The target is a Fido domain-containing protein from Methanoregula sp.

Target sequence: MGTPHAGYAAEDPPCAINSGFMSCRCVPVQAAWGGAVMQDVSLELIVNIHRNVLADSQADLRIVSEGNLHQLVFQANLTDNPFSRAALVFWSLCAYPAFREGNRRTAHRLAEKILDSAGCRVDLPCPDVRALVQGIDAFTVEPEDVERAFRRSASLVS

Starting binder sequence: MLDPSIERIFAIIFYELYERFKDLKRRRNGAKAAKYKKLYKSVLEFFKKYKKPFREEFKRDIREW

All structures and binding outcomes here are computational predictions, not laboratory measurements.

## Design 1: K59→Q

Predicted binding by the K59→Q variant trails that of the baseline, the best design so far, which is here the starting binder. Binder K59 forms a salt bridge with target D137, although it also lies near the positively charged target R104. Glutamine removes both the attraction and the repulsion, and the variant has no reliable pose. In this sequence, the attraction may matter more.

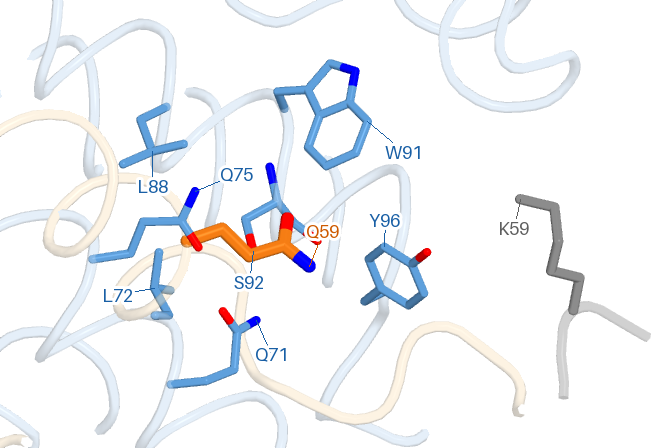
K59→Q overlaid on the earlier pose, with the old side chain in gray, the new in orange, and target residues including Q71, W91 and Y96 in blue. Dashes in these pictures mark polar contacts in a single prediction; the text goes by what most predictions agree on, which may be fewer bonds.

## Design 2: F21→Y, K37→E, R63→A

For predicted binding, F21→Y, K37→E and R63→A together are strongly detrimental. In the baseline, F21 lies against target F74 and L78, K37 against L78, and R63 against E101. The substitutions add polarity beside a hydrophobic patch, reverse a charge and remove a long side chain. The model cannot place the variant with confidence, and the three effects cannot be separated.

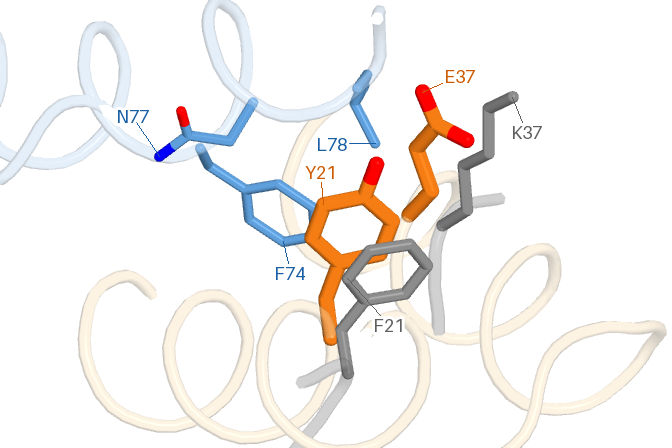
F21→Y and K37→E overlaid on the earlier pose, with target F74, N77 and L78.

## Design 3: F14→Y, Y40→Q, R63→K

Given F14→Y, Y40→Q and R63→K, the binder is predicted to bind less well. F14 rests on target G67, H70 and Q71, while Y40 covers target F74 and L78 and hydrogen-bonds to Q71 and Q75. Lysine keeps the charge of R63 beside target E101. No dependable pose emerges. Losing the ring at binder position 40 is a plausible cause, but any of the three could contribute.

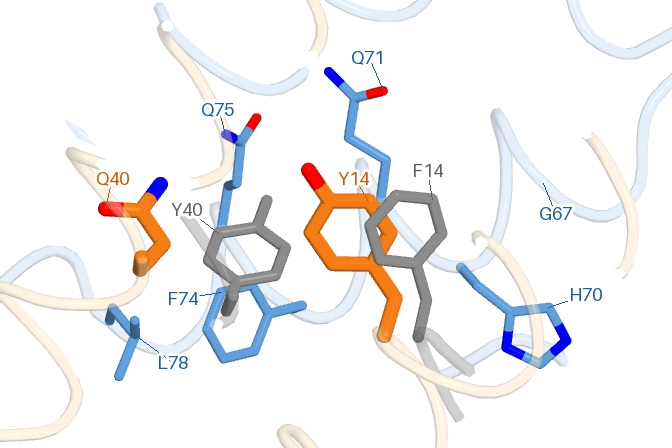
F14→Y and Y40→Q with target H70, Q71, F74, Q75 and L78.

## Design 4: E7→D

The E7→D variant is predicted to associate with the target more readily than the baseline. In the binder's first helix, E7 hydrogen-bonds to target S65 and the backbone of G67. Aspartate keeps both bonds and adds one to the backbone of E66, while binder F14 loses contact with G67. The shorter side chain probably positions its carboxylate better against the exposed backbone amides where this target helix begins. This design becomes the baseline.

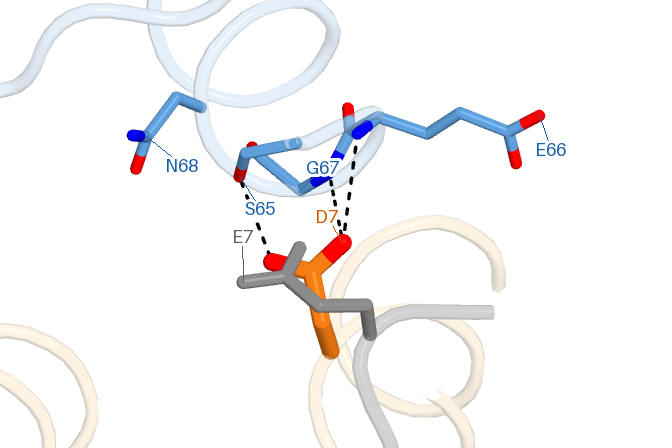
E7→D with target S65, E66, G67 and N68.

## Design 5: Y18→I

The model predicts impaired binding for Y18→I. Binder Y18 lies against target V73, F74 and N77 and hydrogen-bonds to D40 and N77. Isoleucine keeps only the hydrophobic contacts with V73 and F74. Binder L44 and R55 gain contacts, while Y40 loses its bond to target Q75. The site appears to need both the reach and the polar tip of tyrosine.

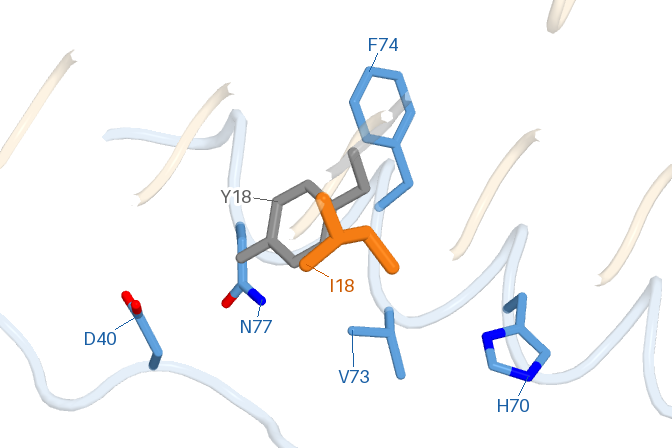
Y18→I with target D40, V73, F74 and N77.

## Design 6: W65→P

Predicted binding by the W65→P variant resembles that of the baseline. W65, the binder's last residue, contacts target R104, R105 and V133 and makes hydrogen bonds involving the backbone at G102 and R105. Proline only grazes R105, and binder R55 loses its salt bridge with target D137. The terminal contacts seem to contribute little despite their extent. The baseline keeps W65.

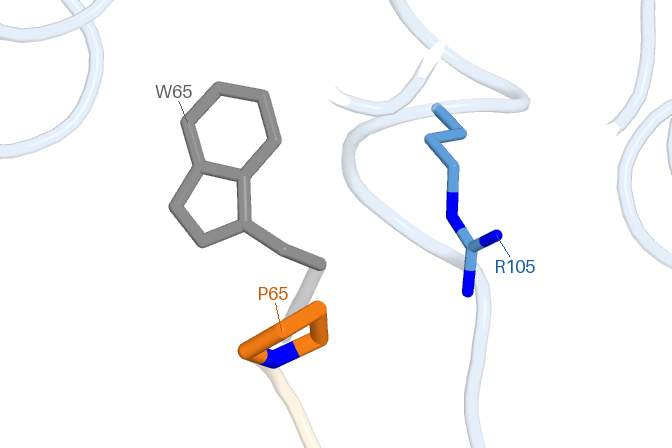
W65→P near target R105, with the old binder overlaid on the new pose.

## Design 7: Y40→W

For binding to the target, Y40→W is predicted to be detrimental. In the binder's second helix, tryptophan touches target Q71, F74 and Q75 but gives up tyrosine's hydrogen bonds and its contact with L78. Binder L17 also separates from target F74. The larger ring may fit this hydrophobic patch poorly and disturb neighboring packing.

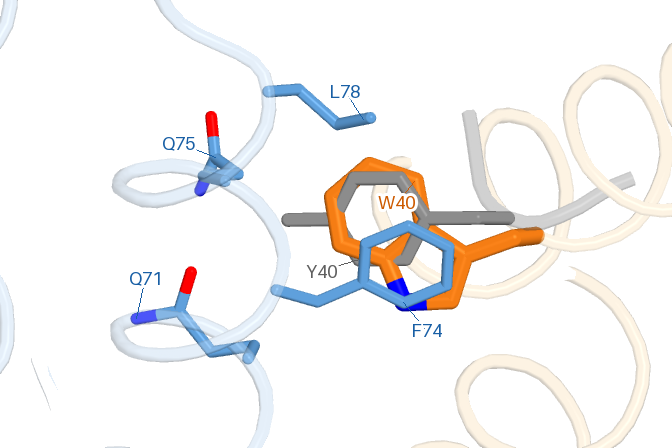
Y40→W with target Q71, F74, Q75 and L78.

## Design 8: M1→S, Y40→F, K59→Q

With M1→S, Y40→F and K59→Q, the binder is expected to bind better. Neither residue at position 1 makes a lasting target contact. F40 retains the packing on target F74 and L78 without tyrosine's hydrogen bonds to Q71 and Q75, so those bonds appear dispensable. Q59 replaces the salt bridge to target D137 with a hydrogen bond and removes the positive charge near R104. Binder R55 trades its bonds to D137 for one to the backbone of target I136.

K59→Q was unfavorable alone in Design 1, so its effect may depend on context, or the other substitutions may outweigh it. None can be credited individually, and all three enter the baseline.

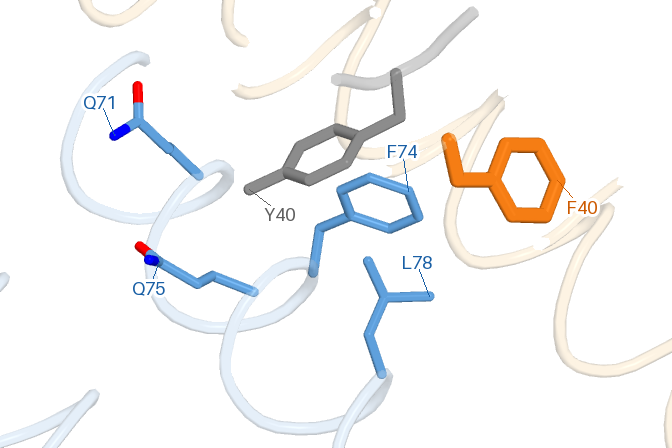
Y40→F with target Q71, F74, Q75 and L78.

## Design 9: F14→M, Y18→D, K51→R

The variant carrying F14→M, Y18→D and K51→R is predicted to associate far less readily than the baseline, and its pose is uncertain. The first two substitutions strip aromatic rings from the target helix bearing H70, V73 and F74, and D18 could be repelled by target D40. Arginine also alters the group with which K51 hydrogen-bonds to target N68 and Q71. The individual costs are unresolved.

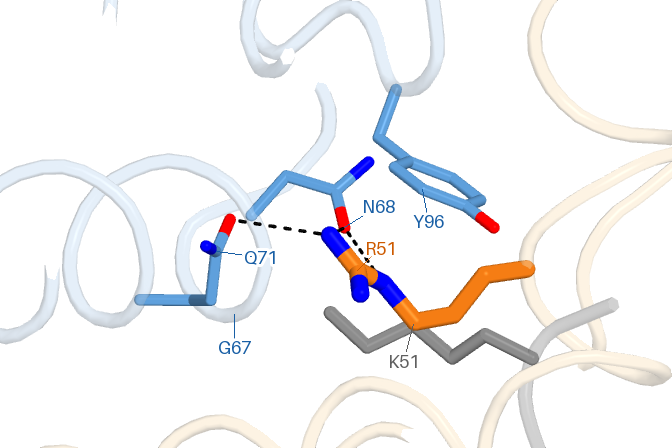
K51→R with target G67, N68, Q71 and Y96.

## Design 10: A11→S, K48→S, Q59→L

The prediction for A11→S, K48→S and Q59→L is severely impaired binding. S11 touches target E66 and H70 as alanine does, and position 48 remains marginal to the interface. L59 contacts target P97 and cannot make glutamine's hydrogen bond to D137, although binder R55 regains its salt bridge there. These modest changes do not readily explain so large a decline.

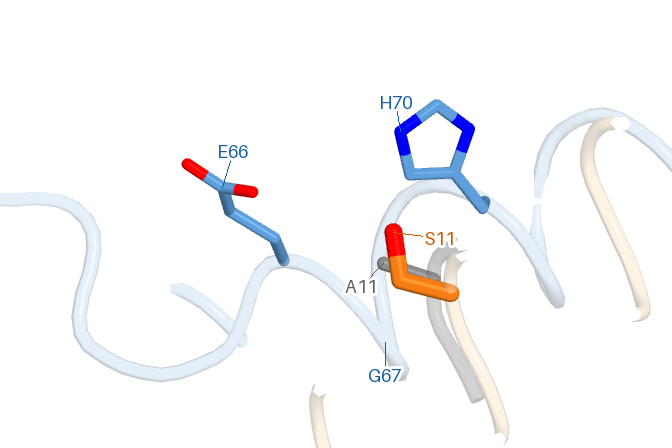
A11→S with target E66, G67 and H70.

## Design 11: R63→S

Modelled binding by the R63→S variant falls far behind that of the baseline. R63, in the binder's tail, lies along target R100 and E101. Serine relieves the like-charge pairing with R100, yet no convincing pose remains. A long, positive side chain beside E101 may be worth more than that repulsion costs.

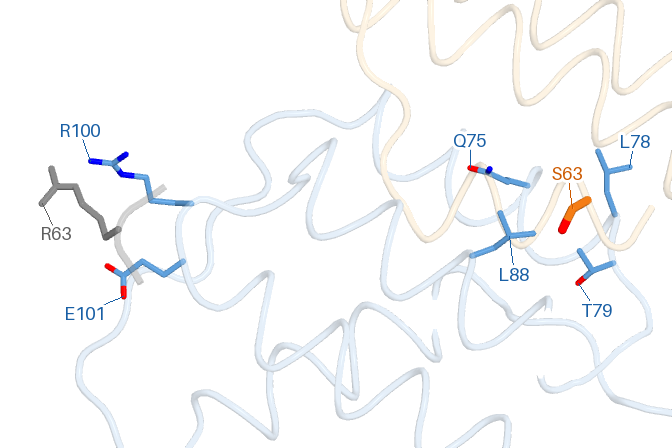
R63→S overlaid on the earlier pose, with target residues including R100 and E101.

## Design 12: F40→L

For predicted binding, F40→L is highly detrimental. Binder F40 sits against target F74 and L78, whereas the leucine variant cannot be placed reliably. Hydrophobicity alone seems insufficient. Together with the tryptophan result, this suggests that the site suits a flat, six-membered ring.

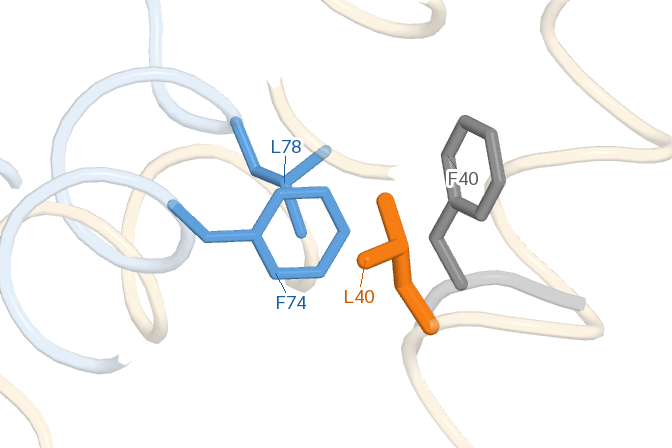
F40→L overlaid on the earlier pose, with target F74 and L78.

## Design 13: Y18→F

Given Y18→F, the binder is expected to bind much worse. Phenylalanine keeps the ring that lies on target V73 and F74 but lacks the hydroxyl that can bond to D40 and N77, and the model finds no trustworthy pose. The hydroxyl therefore appears important here, consistent with the decline for isoleucine.

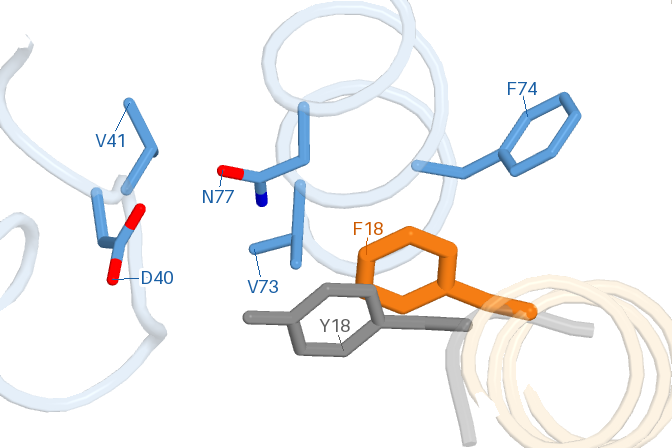
Y18→F with target D40, V73, F74 and N77.

## Design 14: F40→L, R55→S, I62→M

The variant with F40→L, R55→S and I62→M is expected to associate much less readily than the baseline. Originally, F40 contacts target F74 and L78, R55 contacts A95, Y96, I136 and F139, and I62 contacts P97. The binder shifts, and none of the replacements holds a consistent contact. F40→L is already very costly alone, so little can be concluded about the other two.

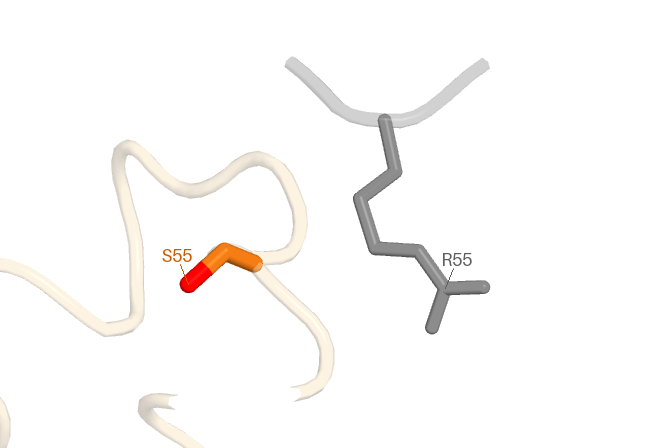
R55→S, with the old binder overlaid on the new pose and no target residue close enough to draw.

## Design 15: L44→P

The model predicts greatly impaired binding for L44→P. Binder L44 nestles against target Q71, F74 and Q75 from within the second helix. Proline removes that reach and lacks the amide hydrogen needed for helical bonding. The variant has no well-defined pose, possibly because the helix is also distorted.

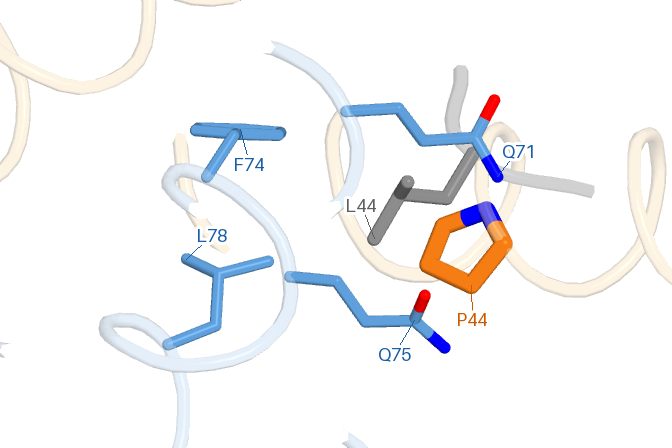
L44→P overlaid on the earlier pose, with target Q71, F74, Q75 and L78.

## Design 16: I62→Y

Predicted binding by the I62→Y variant surpasses that of the baseline. In the binder's tail, I62 contacts only target P97, whereas tyrosine spans V64, P97 and R100. Binder W65 loses a backbone hydrogen bond to target R105, but the broader packing probably outweighs this, since aromatic rings sit well against proline and arginine. The substitution is retained.

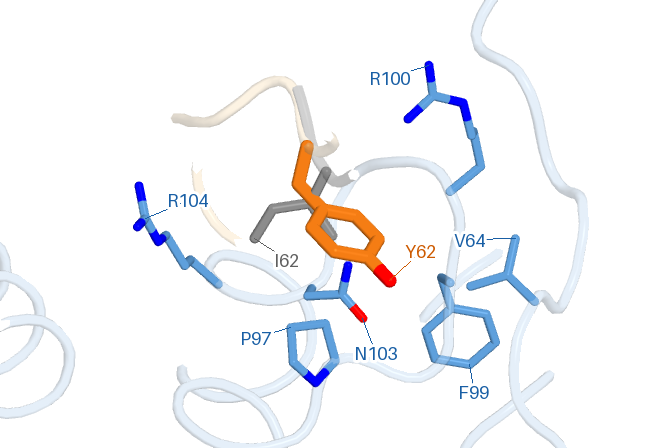
I62→Y with target V64, P97, F99 and R100.

## What the target favors

Design 16 is the best overall. It carries M1→S, E7→D, Y40→F, K59→Q and I62→Y, has a confidently modelled interface, and is predicted to bind far better than the starting binder.

Final binder sequence: SLDPSIDRIFAIIFYELYERFKDLKRRRNGAKAAKYKKLFKSVLEFFKKYKKPFREEFQRDYREW

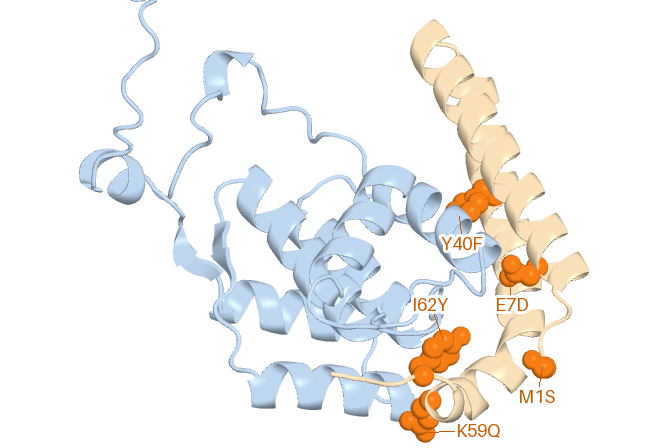
The final complex, with the target in pale blue, the binder in pale orange and the substituted side chains as orange spheres.

The predictions favor aromatic and hydrophobic coverage of the target helix running from E66 to L78, supplied by binder F14, L17, Y18, F21, F40, L44 and F47. Position 40 suits a single aromatic ring against target F74 and L78, and position 18 suits tyrosine, whose hydroxyl reaches D40 and N77. At the start of that helix, a short carboxylate at binder position 7 engages target S65 and the adjoining backbone.

Along the target's loops, the predictions favor tyrosine at binder position 62 over P97 and arginine at 63, which forms a salt bridge with E101 in the final model. Evidence for Q59 beside target D137 is mixed, and W65 appears replaceable. The predictions disfavor leucine or tryptophan at binder position 40, loss of the hydroxyl at 18, serine at 63 and proline at 44.